Biochemist: The target is a prophage protein, or possibly one domain of it: MSDKVIMVYTVNDASAFVFNQTLDNMKVIGKWQDNPDQLFRLGTTVFNGSHVVAIKVAKRGPLGTVPE

The starting binder is a nanobody: QVKLQESGGGLVQPGGSLRLSCASSVPSSTIESTGWYRQAPGKQRELVAGITIVGTTKYADSVKGRFTISRDDAKNTVFLQMNSLTTEDTAVYYCNALTSTDGIERFYWGQGTQVTVSS

Backbone model:
Amino acid sequence: MSDKVIMVYTVNDASAFVFNQTLDNMKVIGKWQDNPDQLFRLGTTVFNGSHVVAIKVAKRGPLGTVPE
Amino acid sequence: QVKLQESGGGLVQPGGSLRLSCASSVPSSTIESTGWYRQAPGKQRELVAGITIVGTTKYADSVKGRFTISRDDAKNTVFLQMNSLTTEDTAVYYCNALTSTDGIERFYWGQGTQVTVSS
């Protein structure tokens, strides 16, 4: 199991949504990359794909709750 | 829109002390952890210290015994007390926070505060 997270940044918001890096989540990201304007869902959150400005993979910090 | 604001940076002599503050506009009850990171010119950002909602702390080896992280929930503020500073501590210091509300995790960075240790 990966200790990495997916960080999703949206327009006009410097904060990120954080999700575990799982195979299912990476498939969703892959589909978004193929068609960036579509709606997509991670966890309980549906994103408007056209409002996503960046997606970053990061490692959770040593405390388990602070991304590195 | 700024959710975390660092303060307390500045110019200090080697051997001196500074206290950094990370003030939050999000409720402390939603903050699962707060960390201090630093980035010196030409280097990658590195963890300095972190603290969780239950008070668990962690320090980078290079600051153990010199720096102390603490939180004041009444003020929605996390502090980094930095003692025995050296020129190697010169960097921009950023705080961050991982929050959780109704199962949704959010992550915030502050804007940074400059710390310069120089004779």
């Amino acid at each position: 199991m990966s200790d990495k997270v997916i960080m999703v940044y949206t327009v006009n918001d410097a904060s990120a949504f954080v999700f575990n890096q799982t195979l299912d989540n990476m498939k969703v990201i892959g589909k978004w990359q193929d068609n960036p304007d579509q709606l997509f869902r991670l966890g309980t959150t549906v994103f408007n794909g056209s409002h996503v400005v960046a997606i970053k993979v990061a490692k959770r910090g040593p405390l388990g709750t602070v991304p590195e | 829109q700024v959710k975390l604001q660092e303060s307390g940076g500045g110019l200090v002599q080697p051997g001196g002390s500074l206290r950094l503050s990370c003030a939050s506009s999000v409720p402390s009850s939603t903050i699962e952890s707060t960390g201090w990171y630093r980035q010196a010119p030409g280097k990658q950002r590195e963890l300095v210290a972190g603290i969780t909602i239950v008070g668990t702390t962690k320090y980078a080896d290079s600051v153990k015994g010199r720096f102390t992280i603490s939180r004041d929930d009444a003020k929605n503020t996390v502090f980094l007390q930095m003692n025995s500073l050296t020129t190697e501590d010169t960097a921009v210091y950023y705080c961050n926070a991982l929050t959780s509300t109704d199962g949704i995790e959010r992550f915030y960075w502050g804007q940074g505060t400059q710390v310069t240790v120089s004779s």

How does it sit?

Structural biologist: All the structures and effects on binding here are computed, with no experiment behind them. The binder's CDR3 lies along a target strand, with Glu105 and Phe107 making backbone hydrogen bonds to target Val18 and Ala16. Binder Glu105 and Arg106 form salt bridges with target Arg60 and Asp13. Binder Ser33, Tyr37, Leu47, Thr52 and Lys58 meet the target loop running from Pro62 to Val66.

Biochemist: What does changing the binder by p.Ile104Thr/p.Phe107Leu do?

Structural biologist: Ile104 rests on target Phe17, and Phe107 against target Met7, Val66 and Pro67. The pair is expected to enhance affinity, so this variant becomes the template, the design we build on and compare with. Thr104 keeps the Phe17 contact and adds a hydrogen bond to target Thr44, which may explain the gain. Leu107 loses the ring's packing but keeps the backbone bond, while binder Leu98 reaches Val66.

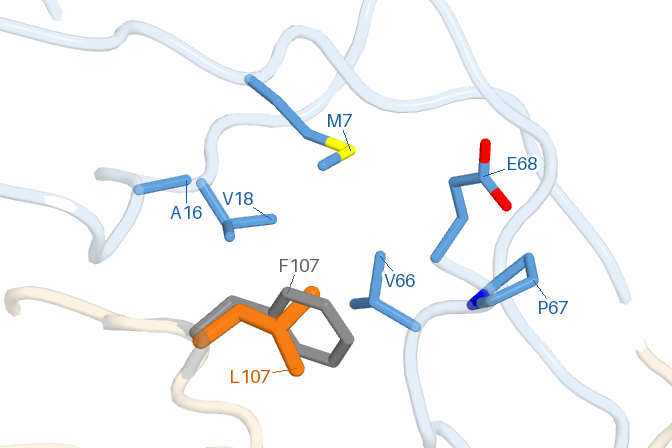
The p.Phe107Leu change, with the old side chain gray, the new one orange and target residues, including Met7, Val66 and Pro67, blue. Each close-up shows one of several predicted models, with close polar atoms joined by dashes; a bond that most other predictions lack is treated as absent in the text.

Biochemist: And p.Thr104Ile/p.Arg106Thr?

Structural biologist: Thr104 has those contacts with target Phe17 and Thr44. Arg106 pairs with target Asp13, hydrogen-bonds to Ser15 and the Ala16 backbone, and leans on Phe17. Predicted affinity is far lower, and no reliable binding arrangement emerges. Losing the positive charge and several polar contacts together is a plausible cause.

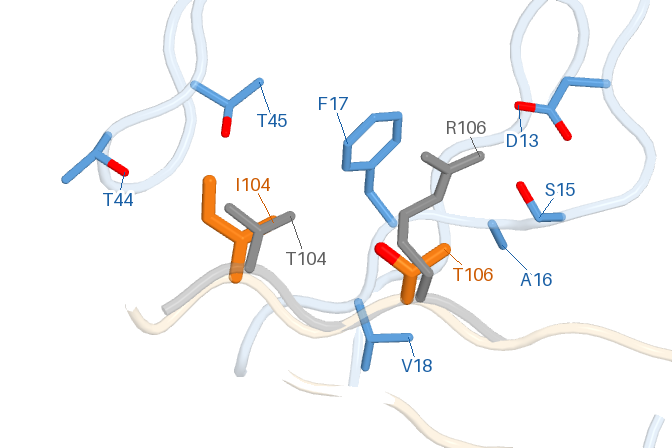
The p.Thr104Ile/p.Arg106Thr changes near target Asp13, Phe17 and Thr44.

Biochemist: What about p.Ser33Gly/p.Arg106Ser?

Structural biologist: Ser33, in CDR1, only grazes target Thr65 in this template, while Arg106 holds its network around target Asp13. This variant underperforms badly in silico and cannot be placed with confidence. Both variants with a short, neutral residue at 106 fare poorly, which suggests that reach and charge matter, although neither isolates that change.

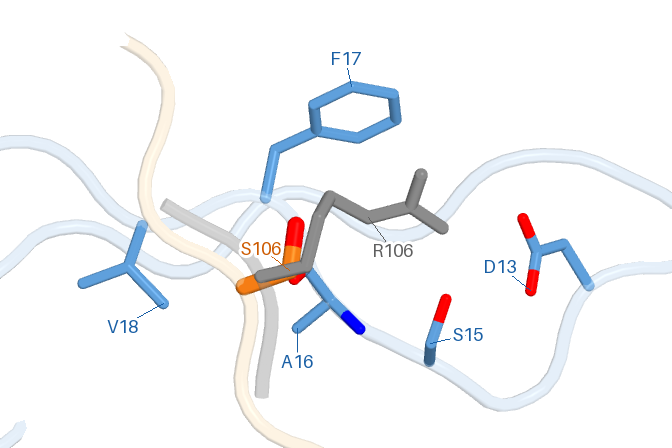
The p.Arg106Ser change, overlaid on the template's pose, near target Asp13 and Ser15.

Biochemist: How does p.Thr57Asn fare?

Structural biologist: Thr57, in CDR2, brushes target Leu63. Predicted affinity is essentially unchanged, and the template stays. Asparagine is just as peripheral. Binder Thr56 gains contact with Leu63 while binder Leu98 loses target Val66, perhaps an even trade.

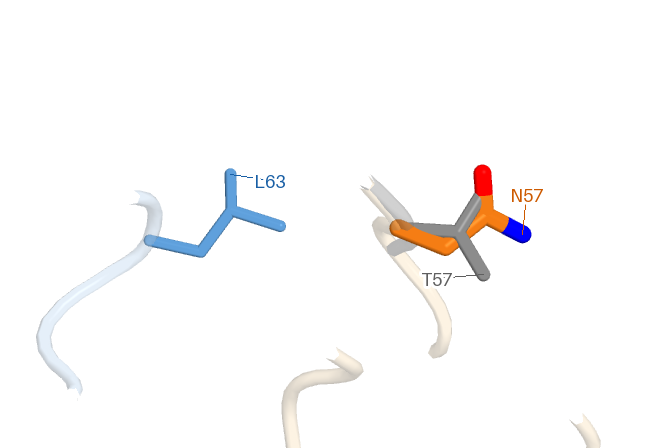
The p.Thr57Asn change beside target Leu63.

Biochemist: And p.Gly35Asp/p.Thr57Ser?

Structural biologist: Gly35, in CDR1, has no consistent target contact, and Thr57 has only that light one. The combination is expected to hurt. Ser57 still skims target Leu63, Asp35 sits at the edge of target Leu63, Gly64 and Thr65, and binder Leu47 loses target Pro62. A carboxylate with no positive partner may be unwelcome beside this loop.

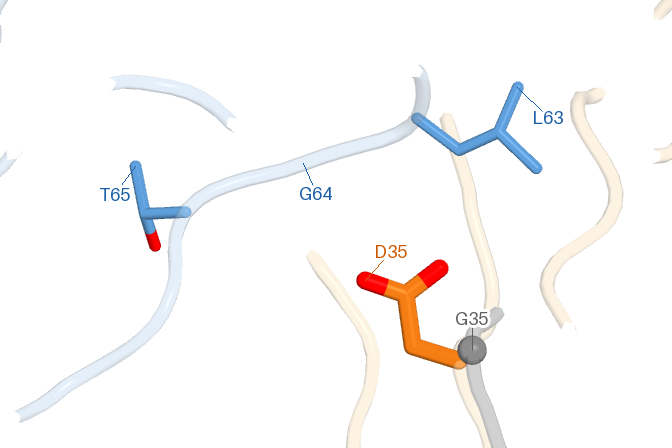
The p.Gly35Asp change near target Leu63, Gly64 and Thr65.

Biochemist: What happens with p.Asp102Glu?

Structural biologist: Asp102, in CDR3, just reaches target Thr44. The change is predicted to be tolerated, without benefit, and is not kept. Glutamate finds no lasting contact, so this position seems to contribute little.

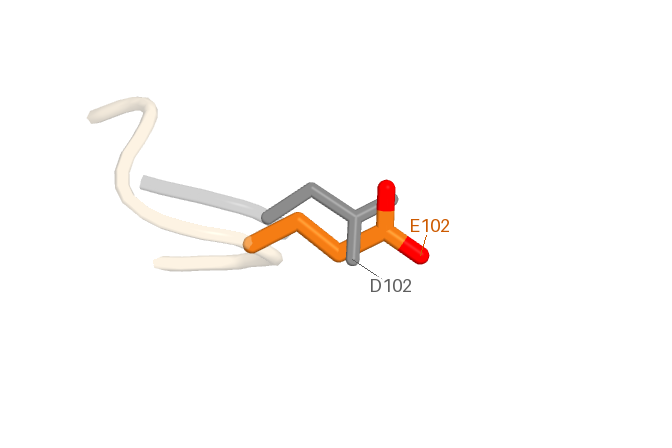
The p.Asp102Glu change, with no target residue near enough to draw.

Biochemist: And the isomer swap p.Leu107Ile?

Structural biologist: Leu107 bonds through its backbone to target Ala16. Isoleucine is expected to reduce affinity. It keeps that bond and adds packing against target Ala16 and Val18, but binder Arg106 loses its bond to the Ala16 backbone, and binder Leu47 loses target Pro62. Branching close to the backbone may disturb contacts worth more than the added ones.

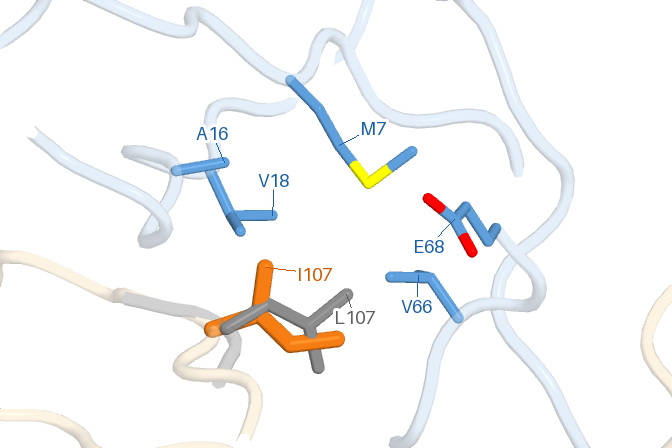
The p.Leu107Ile change among target Ala16, Val18 and Val66.

Biochemist: What about p.Glu105Ile/p.Leu107Ile?

Structural biologist: Alongside Leu107's backbone bond, Glu105 bonds to and lies against target Val18 and pairs with target Arg60. This is predicted to be severely damaging, and no dependable pose results. Isoleucine cannot form the salt bridge, which probably compounds the cost already seen at 107.

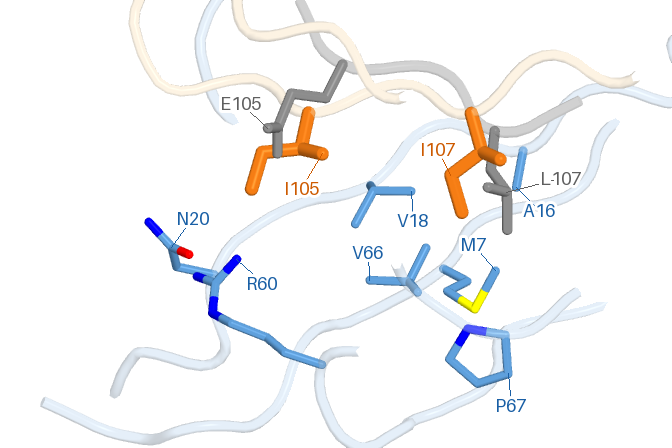
The p.Glu105Ile/p.Leu107Ile changes near target Ala16, Val18 and Arg60.

Biochemist: How about p.Ser33Thr/p.Arg106Lys?

Structural biologist: Ser33 grazes target Thr65, and Arg106 engages target Asp13, Ser15, Ala16 and Phe17. The variant outperforms the template in silico and replaces it. Lysine keeps all those partners except Ala16. Thr33 nestles against target Leu63 and Thr65, binder Tyr37 gains a hydrogen bond to Thr65, and binder Trp109 meets target Pro67. Threonine's extra methyl may improve the fit while lysine preserves the charge, but their contributions cannot be separated.

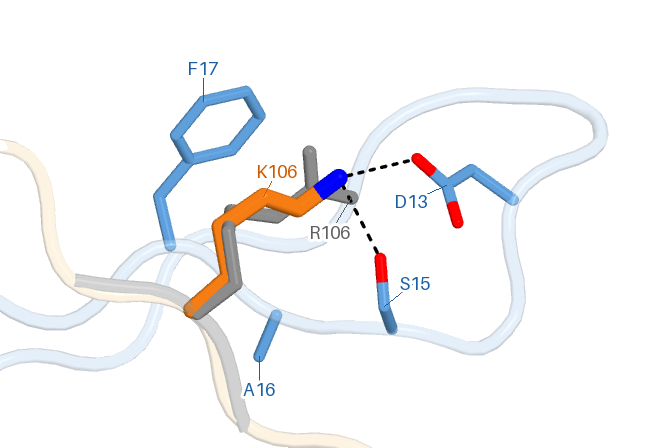
The p.Arg106Lys change beside target Asp13, Ser15 and Phe17.

Biochemist: And p.Glu105Met/p.Leu107Arg?

Structural biologist: Glu105 holds target Val18 and Arg60. Leu107 bonds to target Ala16 and, in this template, also rests on Val66. Predicted affinity is much lower, with no trustworthy pose to inspect. The likely trouble is removing Arg60's acidic partner while putting a positive charge into hydrophobic surroundings.

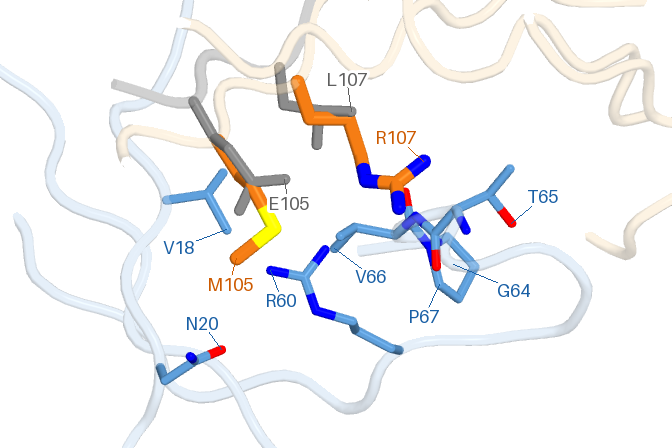
The p.Glu105Met/p.Leu107Arg changes, overlaid on the template's pose, near target Val18, Arg60 and Val66.

Biochemist: What does p.Lys58Val do?

Structural biologist: Lys58, in CDR2, lies against target Pro62 and Leu63. The change is neutral in silico, so lysine stays. Valine covers the same residues, suggesting that this contact needs hydrocarbon surface more than charge.

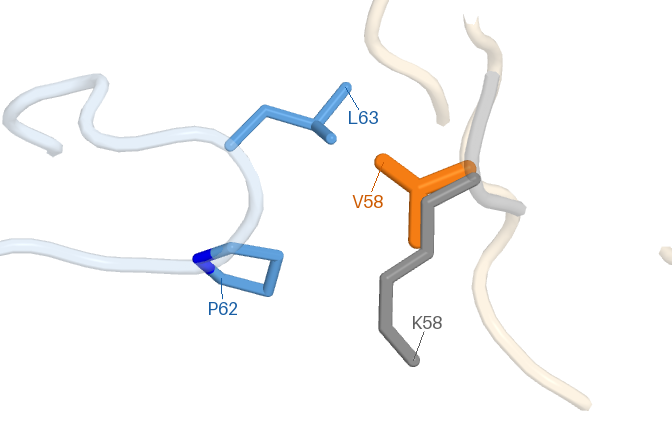
The p.Lys58Val change against target Pro62 and Leu63.

Biochemist: And p.Ile51Leu?

Structural biologist: Ile51, also in CDR2, makes only glancing contact with target Leu63. The swap is expected to hurt. Leucine is equally marginal, but binder Tyr37, Asn96 and Leu98 lose contacts with target Pro67, Val66 and Val18, respectively. Ile51 may support the binding surface indirectly.

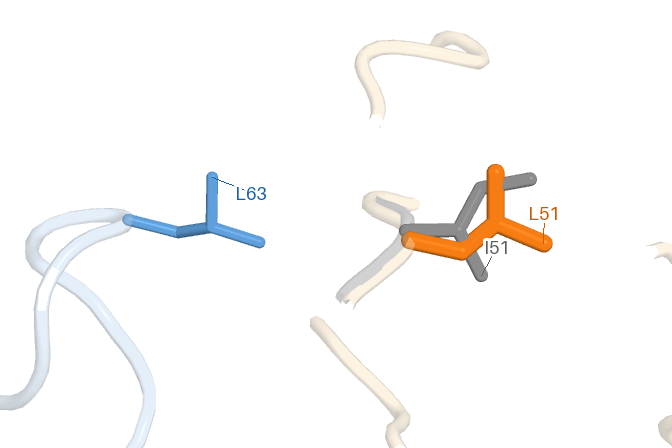
The p.Ile51Leu change near target Leu63.

Biochemist: What about two tyrosines in CDR3, p.Asn96Tyr/p.Thr104Tyr?

Structural biologist: Asn96 hydrogen-bonds to the backbone of target Val66, and Thr104 bonds to target Thr44 while touching Phe17. The variant underperforms in silico. Tyr96 lies against Val66, Tyr104 against target Phe17 and Phe19, and binder Lys106 gains packing too. Yet both hydrogen bonds vanish, and binder Leu98 leaves target Val18. Extra bulk apparently does not repay those losses.

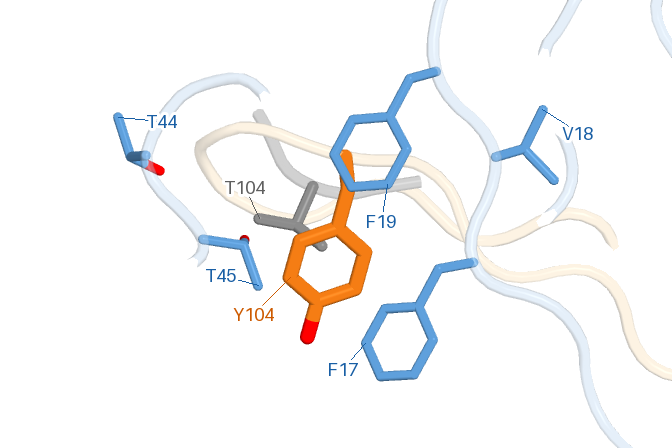
The p.Thr104Tyr change near target Phe17, Phe19 and Thr44.

Biochemist: How does p.Thr56Arg fare?

Structural biologist: Thr56, in CDR2, sits at the fringe of target Leu63. Predicted affinity holds about level, and the template stands. Arginine makes fuller contact with Leu63, evidently for no net return.

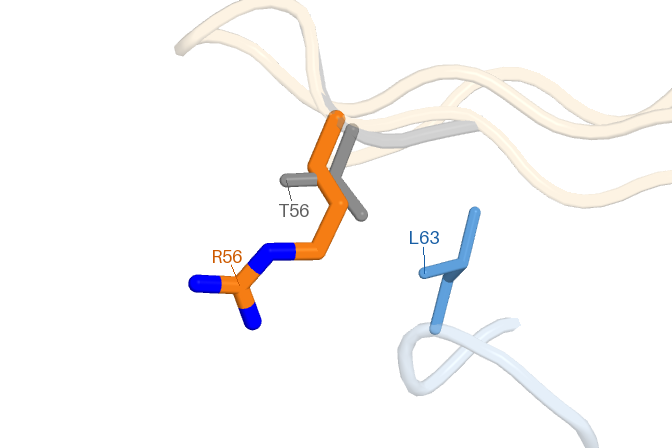
The p.Thr56Arg change beside target Leu63.

Biochemist: And p.Asn96Ile/p.Thr104Ile?

Structural biologist: The old residues supply those hydrogen bonds to target Val66 and Thr44. Replacing them is expected to reduce affinity. Ile96 scarcely reaches Val66, Ile104 keeps only target Phe17, and binder Leu98 again loses target Val18. Small polar side chains seem preferable at one or both positions.

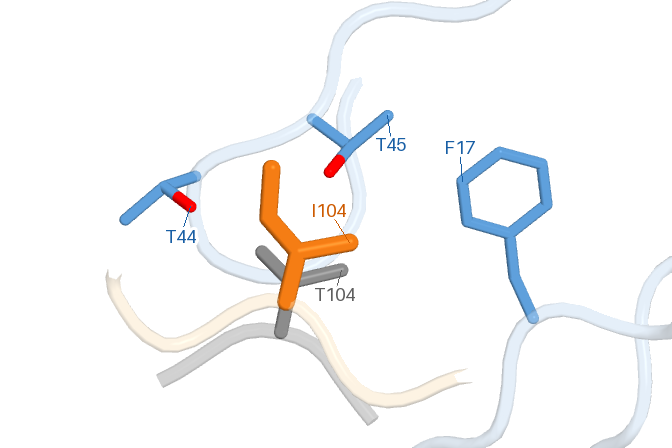
The p.Thr104Ile change near target Phe17, Thr44 and Thr45.

Biochemist: What comes of p.Ile51Thr/p.Leu107Ile?

Structural biologist: Ile51 skims target Leu63, while Leu107 contacts target Ala16 and Val66. The pair is predicted to be damaging. Thr51 stays marginal, and binder Ile107 and Lys106 add packing along the target strand. However, binder Tyr37, Asn96 and Leu98 lose the same contacts as with leucine at 51, which fits a supporting role for Ile51. Either change could contribute.

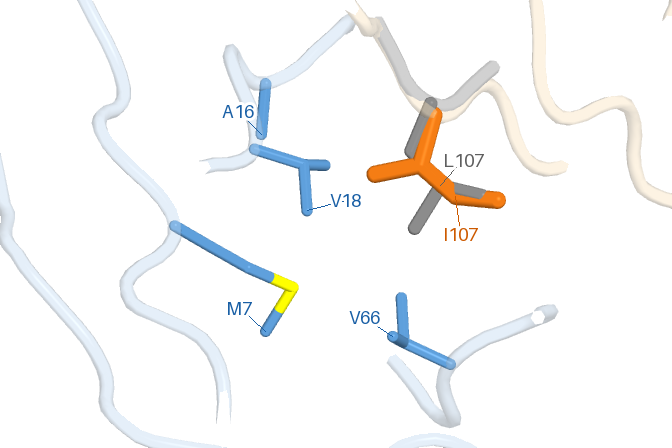
The p.Leu107Ile change among target Met7, Ala16, Val18 and Val66.

Biochemist: And p.Thr56Asp?

Structural biologist: Thr56 has just its faint contact with target Leu63. Aspartate is expected to help, and this variant becomes the template. Asp56 touches Leu63 no more firmly, so the contacts do not explain the gain.

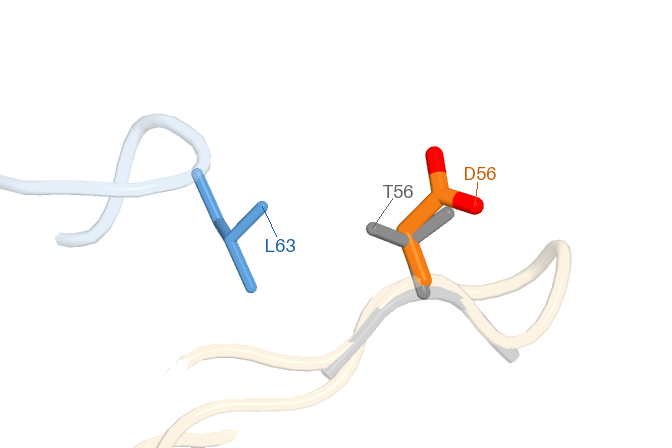
The p.Thr56Asp change beside target Leu63.

Biochemist: What about p.Gly50Leu/p.Thr52Ile?

Structural biologist: Both are in CDR2, where Gly50 brushes target Leu63 and Thr52 rests against it. Predicted affinity is far lower. Both new side chains contact Leu63, and Leu50 also reaches target Pro62, but binder Lys58 loses Leu63. The larger residues may crowd the loop.

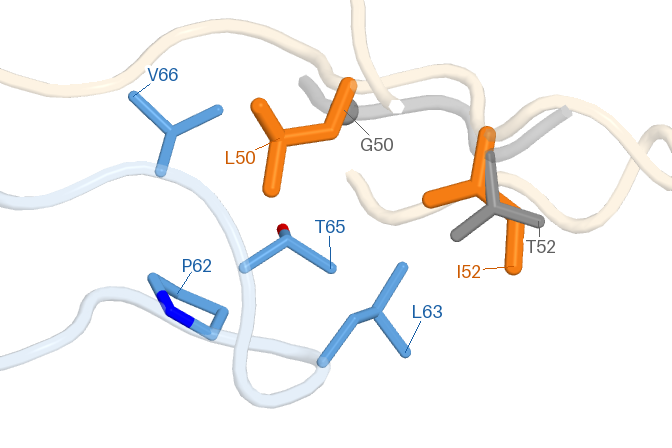
The p.Gly50Leu/p.Thr52Ile changes near target Pro62 and Leu63.

Biochemist: And p.Thr52Leu/p.Lys106Arg?

Structural biologist: Thr52 rests on target Leu63, and Lys106 engages target Asp13, Ser15 and Phe17. The variant underperforms by a wide margin in silico. Leu52 still meets Leu63, and Arg106 keeps lysine's partners and regains the bond to target Ala16, but binder Asn96 loses its bond to target Val66. Since arginine serves in earlier templates, I suspect the bulk at 52, though that change is not isolated.

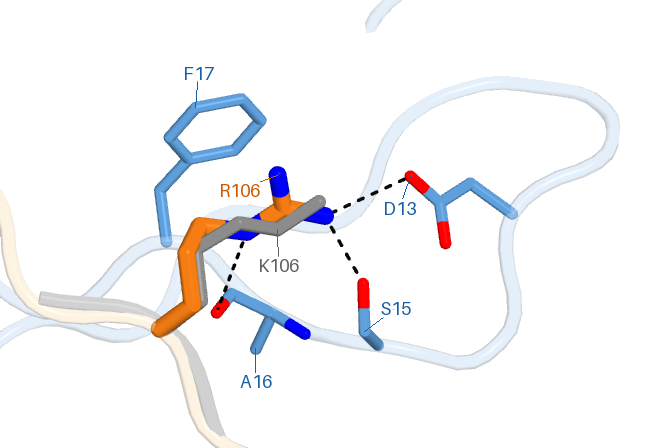
The p.Lys106Arg change near target Asp13, Ser15, Ala16 and Phe17.

Biochemist: Which design comes out best overall?

Structural biologist: The one carrying p.Ser33Thr/p.Thr56Asp/p.Ile104Thr/p.Arg106Lys/p.Phe107Leu. Its predicted affinity is far higher than the starting design's, with moderate confidence in the modelled interface. Its sequence is: QVKLQESGGGLVQPGGSLRLSCASSVPSSTIETTGWYRQAPGKQRELVAGITIVGDTKYADSVKGRFTISRDDAKNTVFLQMNSLTTEDTAVYYCNALTSTDGTEKLYWGQGTQVTVSS

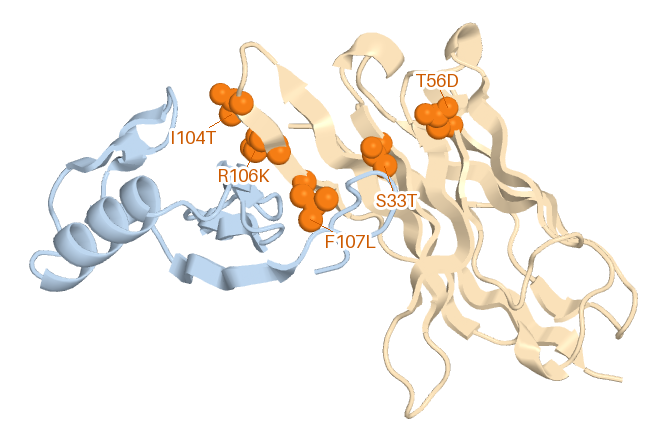
The final complex, with the target pale blue, the binder pale orange and side chains that differ from the start as orange spheres.

Biochemist: So what does this target want from a binder?

Structural biologist: The predictions favor a CDR3 paired backbone to backbone with target Ala16 and Val18, with matching charges on either side: binder Glu105 for target Arg60, and lysine or arginine at binder 106 for target Asp13. They prefer leucine to isoleucine at binder 107, and small hydrogen-bonding residues at 96 and 104, facing target Val66 and Thr44.

Around the target loop from Pro62 to Pro67, they favor packing from binder Thr33, Tyr37, Leu47, Leu98 and Trp109, with compact Gly50 and Thr52 and an undisturbed Ile51. Binder position 58 accepts lysine or valine, and aspartate is preferred at 56 for reasons that remain unclear.

They argue against removing either salt bridge, introducing charge at binder 35 or 107, enlarging 50 and 52, or trading hydrogen bonds for hydrophobic bulk, although those warnings rest on paired changes.